The target is an NFACT RNA-binding domain-containing protein from a viral metagenome.

Target sequence: MKIVTRDFDSIDTIIEYKVGTNAQENHNIIDAADPEDIWFHISGCSSCHVICKIPENINDKKILQKIAKQGAVICKANSKYKSYKNVQIDYTKIKNVTKLQTPGSVTVTNLKSVFI

Starting nanobody binder, numbered sequentially rather than by an antibody scheme: DVQLVESGGGLVNPGGSLRLSCAASGRTSSIRAMGWFRQAPGKEREFVVAITSGGLIEDAVSLEGRFTISRDNAKNTVYLQINSLRPEDTAVYYCASIDSNLYVSEYSPSDVDYWGQGTLVTVSS

Predicted structure:
């Protein structure tokens, strides 16, 4: 498991992003996550899974979008596509993620996307 | 209910080339990625290459770039160009598709939503 932090000066908060480094670890970080944590993955490709916890006191939509955009940047940066432009990163809450039997495989609902 | 039909397999000499085709039909709008797996005699089915609907390409590192995927969106068809063929490339090649709701850490046969029937590639020694 790799841990990446981002400092959000506008809210004086550091957000921790967990990056799975293999298929089993990608499932393990999902198991350890809370239902309201945010999950990230590259659309259509095999990819690491990235999870961050949103502090309970943060509910401003613009701030949540910035946190999500950084999670997508981290997901892309840890992939084979880090130098590509306009890559679609999908994200949703952990409560919308269902693990499959194959390690590191999931199905999701209610996803959102950013392009980076 | 996606149907995948492969073609283009056959017997080739070492160093030769083949181009495989896979035409998709049915609910093709639900396909997020299409690609190829292969199964050599006595071995498990293994990932070769895939292309996403957004144009991102993923290939297996062990194949050293000898396998090139391309897509004809108008025909809902992907192609696999196999160059510099070796005897160890002898296998049944399967077209595969991944549904829009599936997310994986690594492609494996158990993650594939739809398979073609397979096309045999034989590289003579």
């Amino acid at each position: 498991m790799k841990i990446v932090t981002r400092d959000f000066d506008s809210i004086d908060t550091i957000i921790e992003y967990k990056v799975g480094t293999n298929a089993q670890e990608n499932h393990n970080i999902i198991d350890a996550a809370d239902p309201e944590d945010i999950w990230f993955h590259i659309s259509g490709c095999s990819s690491c899974h990235v999870i961050c916890k949103i502090p309970e006191n943060i509910n401003d939509k613009k701030i949540l979008q910035k946190i999500a955009k950084q999670g997508a940047v981290i997901c892309k940066a840890n992939s084979k596509y880090k130098s590509y432009k306009n890559v679609q990163i999908d994200y949703t809450k952990i409560k919308n993620v269902t693990k499959l039997q194959t390690p590191g495989s999931v199905t999701v609902t209610n996803l959102k996307s950013v392009f980076i | 209910d996606v149907q995948l039909v492969e073609s283009g397999g056959g017997l080739v000499n070492p160093g030769g080339s083949l181009r495989l085709s896979c035409a998709a039909s049915g609910r093709t709008s639900s396909i997020r990625a299409m690609g190829w797996f292969r199964q050599a005699p006595g071995k498990e089915r293994e990932f070769v290459v895939a292309i996403t609907s957004g144009g991102l390409i993923e290939d297996a590192v062990s194949l050293e770039g000898r396998f090139t995927i391309s897509r004809d969106n108008a025909k809902n068809t992907v192609y696999l160009q196999i160059n510099s063929l070796r005897p160890e490339d002898t296998a049944v090649y399967y077209c595969a598709s991944i549904d829009s709701n599936l997310y994986v850490s690594e492609y494996s046969p158990s993650d594939v939503d739809y398979w073609g029937q397979g096309t045999l590639v034989t590289v003579s020694s």

All structures and outcomes here come from computed predictions of the interface, and none from measurements of binding.

## Candidate 1

Should I worry that changing Val104 to Phe and Glu106 to Asp might wreck binding? In the binder's CDR3 loop, Val104 rests on target Ser46 and makes backbone hydrogen bonds to His41 and Ser47, while Glu106 only grazes Ser46.

No, predicted binding improves, making this the best design so far. Phe104 keeps valine's contacts and adds target Cys45, while Asp106 stays peripheral. Binder Tyr103 and Tyr107 gain packing, though a few contacts elsewhere disappear. The ring probably covers this patch more fully, but the two changes are not tested separately.

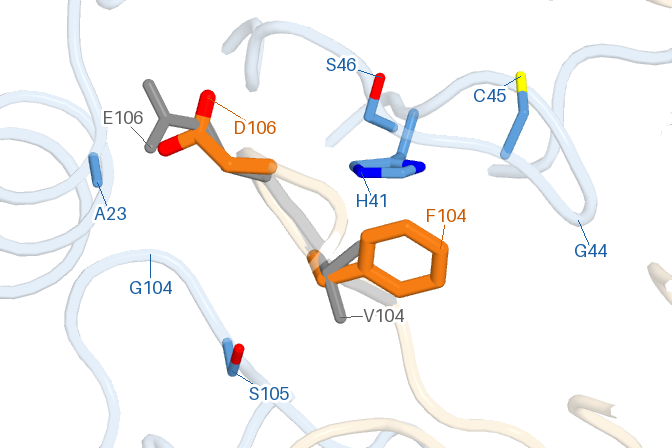
Val104 to Phe and Glu106 to Asp near target His41, Cys45 and Ser46, with old side chains gray, new ones orange and target residues blue. In every panel, a dashed line is a polar contact in that particular model; the text counts only contacts that most of the models share.

## Candidate 2

Does changing Glu58 to Trp and Ser105 to Gly give better affinity than the best design so far? Glu58, in CDR2, hydrogen-bonds to target Ser46 and lies against Lys80. Binder Ser105 touches target Ala23 and hydrogen-bonds to Asn26 and Gly104.

No, predicted affinity is far poorer, and no reliable bound structure emerges. Either change could be responsible: tryptophan puts bulk in place of an acid beside a lysine, and glycine removes a hydrogen-bonding hydroxyl.

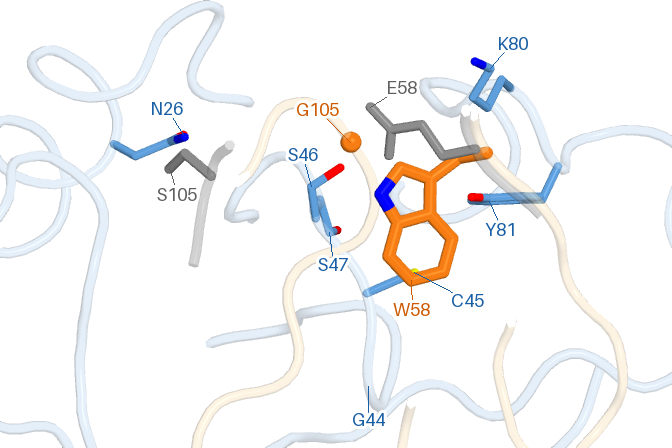
Ser105 to Gly and Glu58 to Trp, overlaid on the earlier design's pose, near target Asn26, Ser46 and Lys80.

## Candidate 3

Does changing Asp59 to Tyr and Phe104 to Asn leave binding intact? Asp59, in CDR2, only brushes target Lys80, whereas binder Phe104 covers target Cys45 and Ser46.

No, modelled binding is severely impaired, and the binder's placement becomes uncertain. Small, polar asparagine is probably a poor substitute for the ring, although the new tyrosine may contribute.

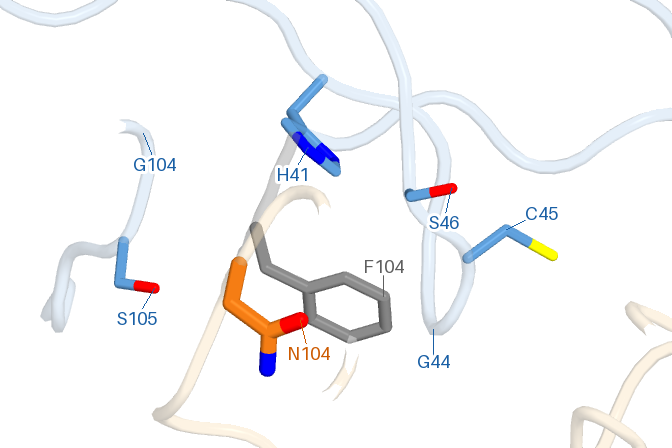
Phe104 to Asn beside target His41, Cys45 and Ser46.

## Candidate 4

Would you expect changing Thr52 to Ser and Leu56 to Gly to help the binder engage? In CDR2, Thr52 touches target Cys45, and Leu56 nestles against target Tyr81, Tyr84 and Val87.

No, the pair is expected to hinder engagement greatly, leaving no dependable complex to inspect. Serine removes only a methyl group, whereas glycine strips a whole side chain from a hydrophobic patch, so position 56 is the likelier cause.

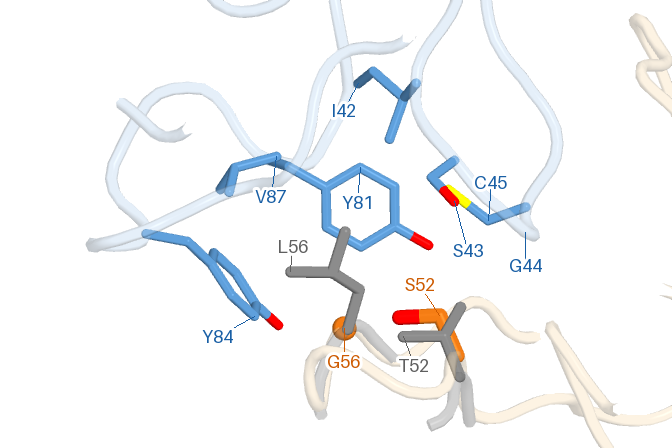
Leu56 to Gly and Thr52 to Ser near target Cys45, Tyr81, Tyr84 and Val87.

## Candidate 5

Does the Tyr103 to Asn variant hold the target more tightly? This CDR3 tyrosine sits among target Trp39, His41, Val108 and Leu111, hydrogen-bonds to Asp90 and pairs its backbone with Val106.

Seemingly not; its predicted grip loosens drastically, with no clear binding position. As the only change, this one isolates the importance of Tyr103. Asparagine can form hydrogen bonds, but presumably lacks the reach and broad surface this pocket needs.

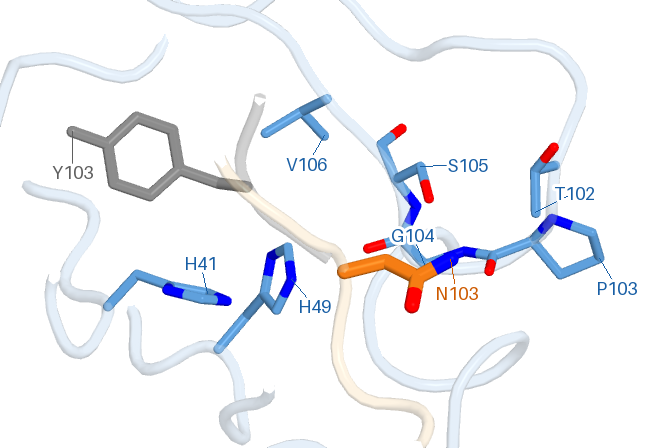
Tyr103 to Asn, overlaid on the earlier design's pose, near target His41, His49 and Val106.

## Candidate 6

Is there reason to fear for binding if Thr52 changes to Tyr and Tyr107 to His? Both binder residues lean on target Cys45, and Tyr107, in CDR3, also meets target Ser46.

Yes, binding is predicted to worsen sharply, and the new contacts cannot be established. Tyrosine may crowd the space at position 52, or the smaller, more polar histidine may cover the target's loop less well.

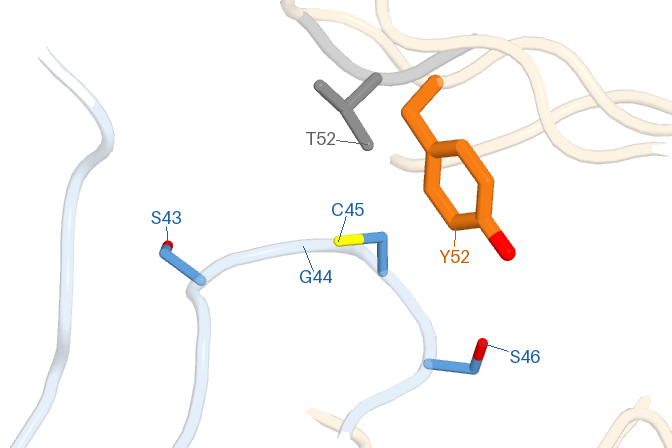
Thr52 to Tyr beside target Ser43, Gly44, Cys45 and Ser46.

## Candidate 7

Does affinity rise when Ile57 changes to Leu and Phe104 to Thr? Ile57, in CDR2, makes a backbone hydrogen bond to target Tyr81, and binder Phe104 lies over target Cys45 and Ser46.

No, computed affinity falls a long way, without a trustworthy bound arrangement. Leucine could in principle keep a backbone bond, so suspicion falls mainly, though not conclusively, on the loss of the ring.

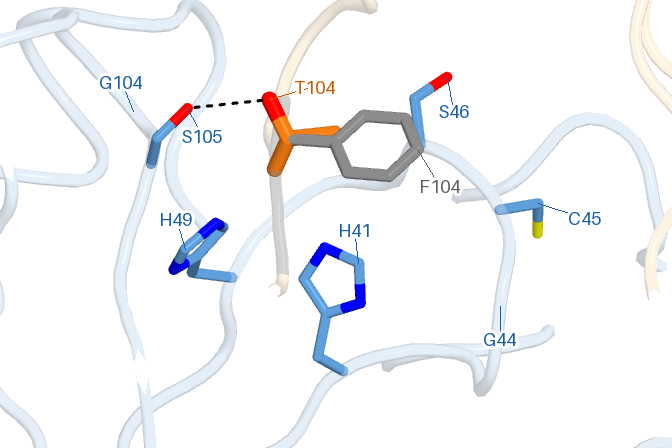
Phe104 to Thr near target His41, Cys45 and Ser46.

## Candidate 8

Does binding survive changing Phe104 to Gly alone? Besides covering target Cys45 and Ser46, this binder residue uses its backbone to bond with target His41 and Ser47.

No, predicted binding is badly impaired, and the binder cannot be placed with confidence. Backbone groups alone appear insufficient here. Glycine offers no side chain for packing, and its flexibility may also unsettle the loop that presents those groups.

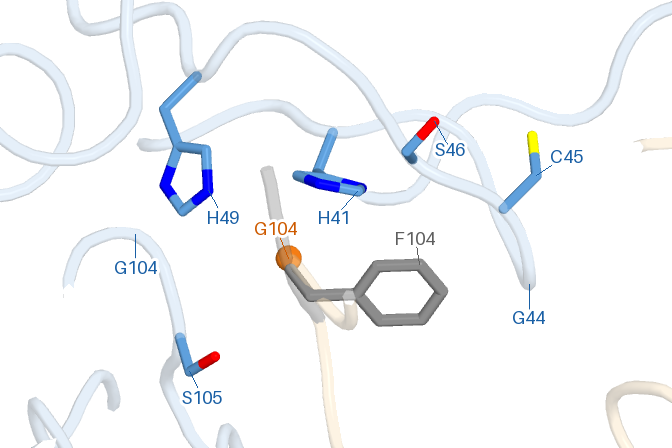
Phe104 to Gly beside target His41, Gly44, Cys45 and Ser46.

## Candidate 9

Should changing Tyr103 to Gly and Ser105 to Tyr help engagement? Binder Tyr103 fills the target pocket around Trp39, His41 and Asp90, while binder Ser105 fits against target Ala23, Asn26 and Gly104.

No, modelled engagement suffers greatly, and the complex is too uncertain to interpret. The pair plausibly empties a large pocket while forcing a ring into a space suited to serine.

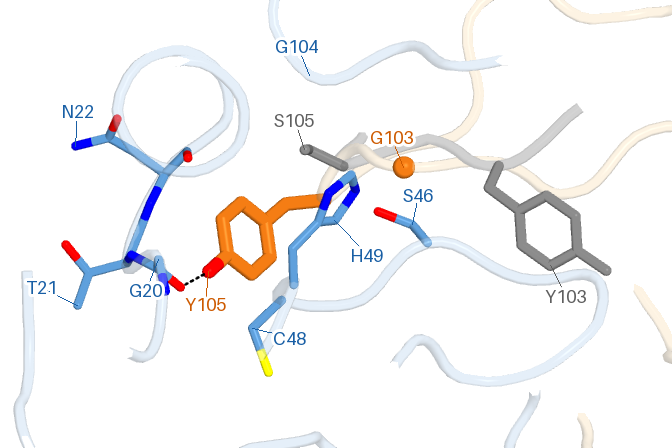
Tyr103 to Gly and Ser105 to Tyr with target Asn22, Ser46, His49 and Gly104.

## Candidate 10

Does the binder hold on more tightly with Ala33 changed to Gly and Tyr103 to Phe? Ala33, in CDR1, skims target Gly44, while binder Tyr103 combines ring packing with a hydrogen bond to target Asp90.

Seemingly not; the computed grip is much looser, with no convincing bound structure. Phenylalanine lacks the hydroxyl that presumably bonds to Asp90, but glycine may also loosen CDR1, so the whole drop cannot be assigned to that bond.

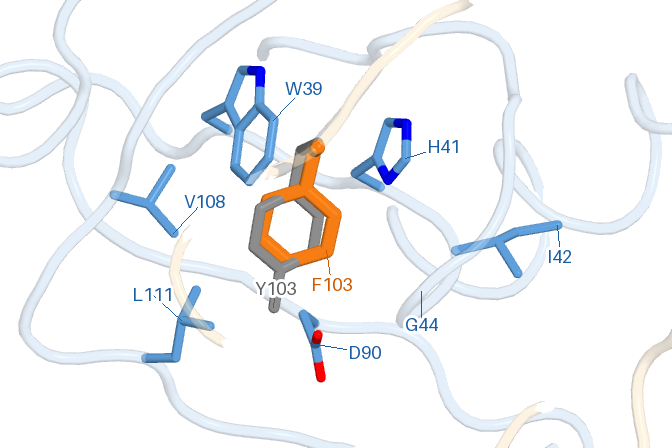
Tyr103 to Phe among target Trp39, His41, Asp90, Val108 and Leu111.

## Candidate 11

Should I be concerned that changing Leu102 to Val might ruin binding? This CDR3 leucine makes only glancing contact with target Leu100, Val106 and Thr107.

No, it is predicted to enhance binding, and Val102 joins the best design so far. Valine settles against target Leu100, and binder Asn101 regains a backbone hydrogen bond with target Val108 that was lost in candidate 1. Valine favors extended backbones, which may help align this stretch with the target's strand.

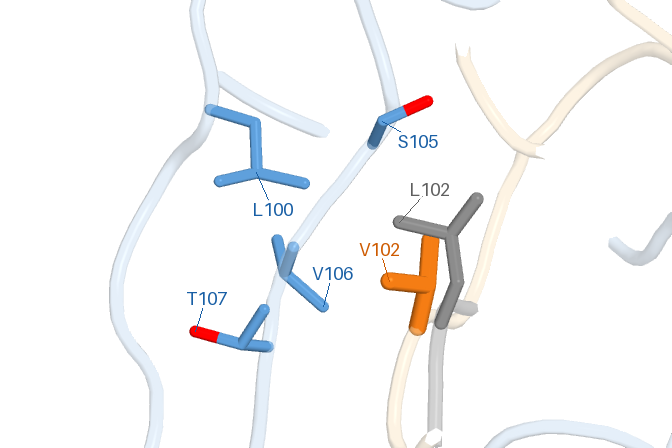
Leu102 to Val near target Leu100, Val106 and Thr107.

## Candidate 12

Does changing Val102 to Ile and Asp106 to Trp bring better affinity? Binder Val102 rests on target Leu100, while Asp106 scarcely reaches target Ala23 and Ser46.

No, predicted affinity is poorer. Ile102 still meets Leu100, and Trp106 adds only faint contact with target Thr102 and Pro103. The backbone bond between binder Asn101 and target Val108 disappears again, suggesting that extra bulk at one position or both disturbs the alignment for little return.

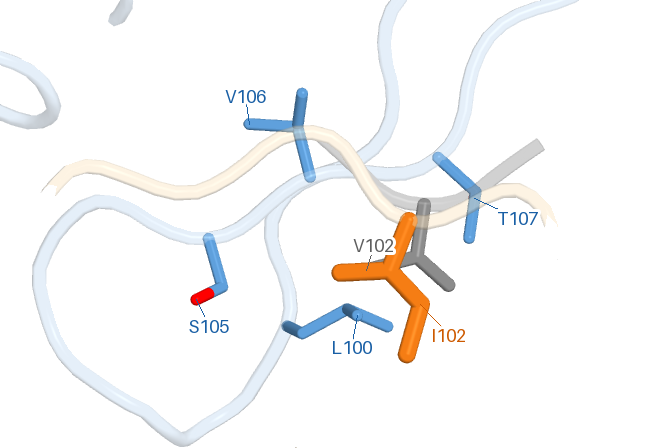
Val102 to Ile beside target Leu100, Val106 and Thr107.

## Candidate 13

Is binding preserved when Glu58 changes to Asp and Asp111 to Val? Binder Glu58 now forms a salt bridge with target Lys80 as well as its hydrogen bond to Ser46. Asp111, in CDR3, hydrogen-bonds to target Ser105.

Yes, and predicted binding improves, so both changes carry forward. Asp58 keeps the salt bridge and hydrogen bond, while Val111 gives up its bond and merely brushes target Ser105. The contacts do not explain the gain, though a shorter acid may lose less freedom on binding.

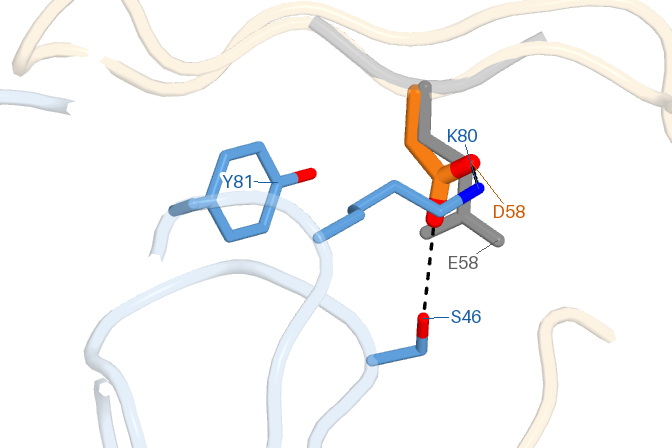
Glu58 to Asp near target Ser46, Lys80 and Tyr81.

## Candidate 14

Would you expect better engagement from changing Tyr103 to Leu and Ser110 to Val? Binder Tyr103 hydrogen-bonds to target Asp90 within its pocket, and Ser110, also in CDR3, hydrogen-bonds to target Thr102.

No, engagement is expected to weaken. Leu103 retains much of the pocket packing and the backbone bond to target Val106, but loses Asp90. Val110 touches Thr102 without bonding, and binder Asp58 loses its bond to target Ser46. New contacts from binder Phe104 and Ser105 apparently cannot offset these polar losses.

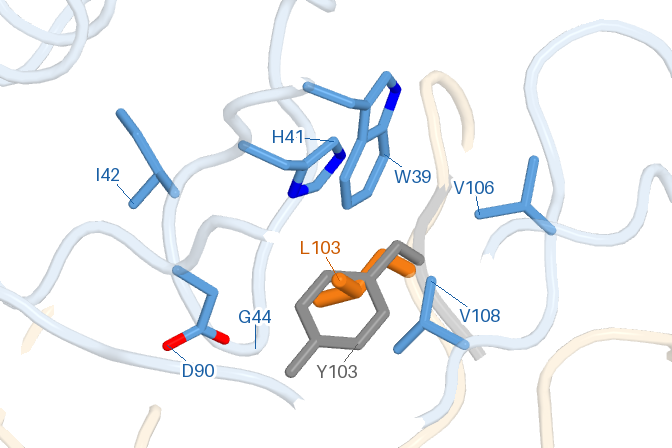
Tyr103 to Leu among target Trp39, His41, Asp90 and Val108.

## Candidate 15

Does changing Leu56 to Trp and Phe104 back to Val tighten the binder's hold? Leu56 lies against target Tyr81, Tyr84 and Val87, and Phe104 against target Cys45 and Ser46.

Seemingly not; the modelled hold is far weaker. Trp56 reaches the same partners as leucine, while Val104 keeps its backbone bonds but loses Cys45. Some hydrogen bonds appear elsewhere, yet binder Thr52 also leaves Cys45, and binder Arg32 loses a bond to target Ser43. Poorer coverage of that target loop may matter, as may tryptophan's bulk.

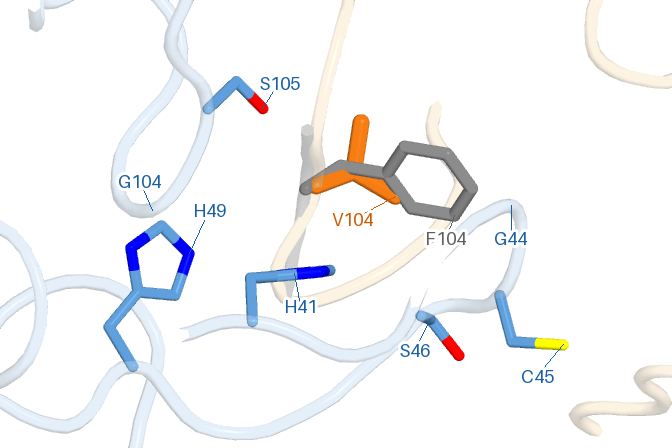
Phe104 to Val beside target His41, Cys45 and Ser46.

## Candidate 16

Should I worry about changing Ser108 to Arg and Val111 to Trp? These CDR3 residues lightly touch target Thr102 and Ser105, respectively.

Yes, binding is predicted to worsen. Arg108 now presses on Thr102, and Trp111 spreads across target Leu100, Thr102 and Ser105, but binder Arg32 loses its hydrogen bond to target Ser43. Large side chains at this edge may shift the binder enough to cost more than their packing adds.

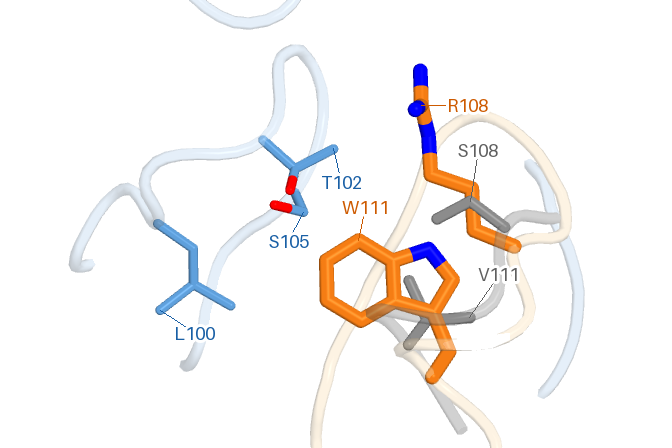
Val111 to Trp and Ser108 to Arg near target Leu100, Thr102 and Ser105.

## Candidate 17

Does changing Thr52 to Ser and Ser100 to Arg give better affinity than the best design so far? Binder Thr52 now touches target Gly44 and Cys45, while Ser100, in CDR3, has no lasting target contact.

Yes, predicted affinity is better, and both changes are kept. Ser52 touches only Gly44, Arg100 finds no steady partner on the target, and binder Tyr103 loses contact with target Leu111, so the contacts leave the gain unexplained. Serine's acceptability here does support Leu56 to Gly as the likelier problem in candidate 4.

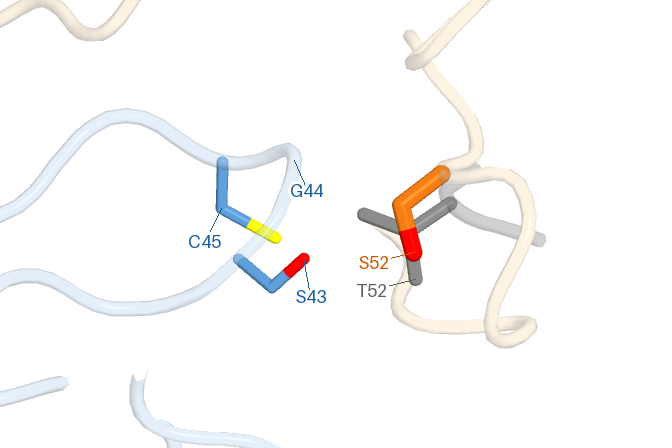
Thr52 to Ser beside target Ser43, Gly44 and Cys45.

## What does this target want from a binder?

Candidate 17 is the best design overall, with a confidently modelled interface and far better predicted binding than the start. It carries Thr52 to Ser, Glu58 to Asp, Ser100 to Arg, Leu102 to Val, Val104 to Phe, Glu106 to Asp and Asp111 to Val.

Final sequence: DVQLVESGGGLVNPGGSLRLSCAASGRTSSIRAMGWFRQAPGKEREFVVAISSGGLIDDAVSLEGRFTISRDNAKNTVYLQINSLRPEDTAVYYCASIDRNVYFSDYSPSVVDYWGQGTLVTVSS

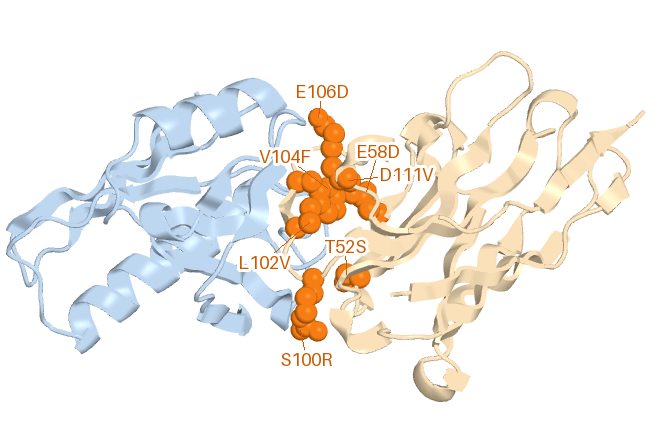
The whole final complex, with the target pale blue, the binder pale orange and side chains that differ from the start as orange spheres.

The predictions favor a CDR3 that pairs its backbone with the target and anchors itself with aromatic side chains. Binder position 103 prefers tyrosine, which both packs around target Trp39 and His41 and bonds to Asp90. Position 104 does best with phenylalanine over target Cys45 and Ser46, and valine beats leucine at 102. Binder Ser105, small and polar, and Tyr107 also look worth keeping, although they are only altered alongside other residues.

In CDR2, the predictions favor a small residue at 52, leucine at 56 against target Tyr81, Tyr84 and Val87, and an acid at 58 facing target Lys80 and Ser46. These preferences also rest on paired changes.

The predictions argue against shrinking the anchors at 103 and 104, replacing contacting side chains with glycine, and adding large rings at 52, 56, 58, 105, 106 or 111. Every candidate with such an added ring is predicted to bind worse, even when it touches more of the target.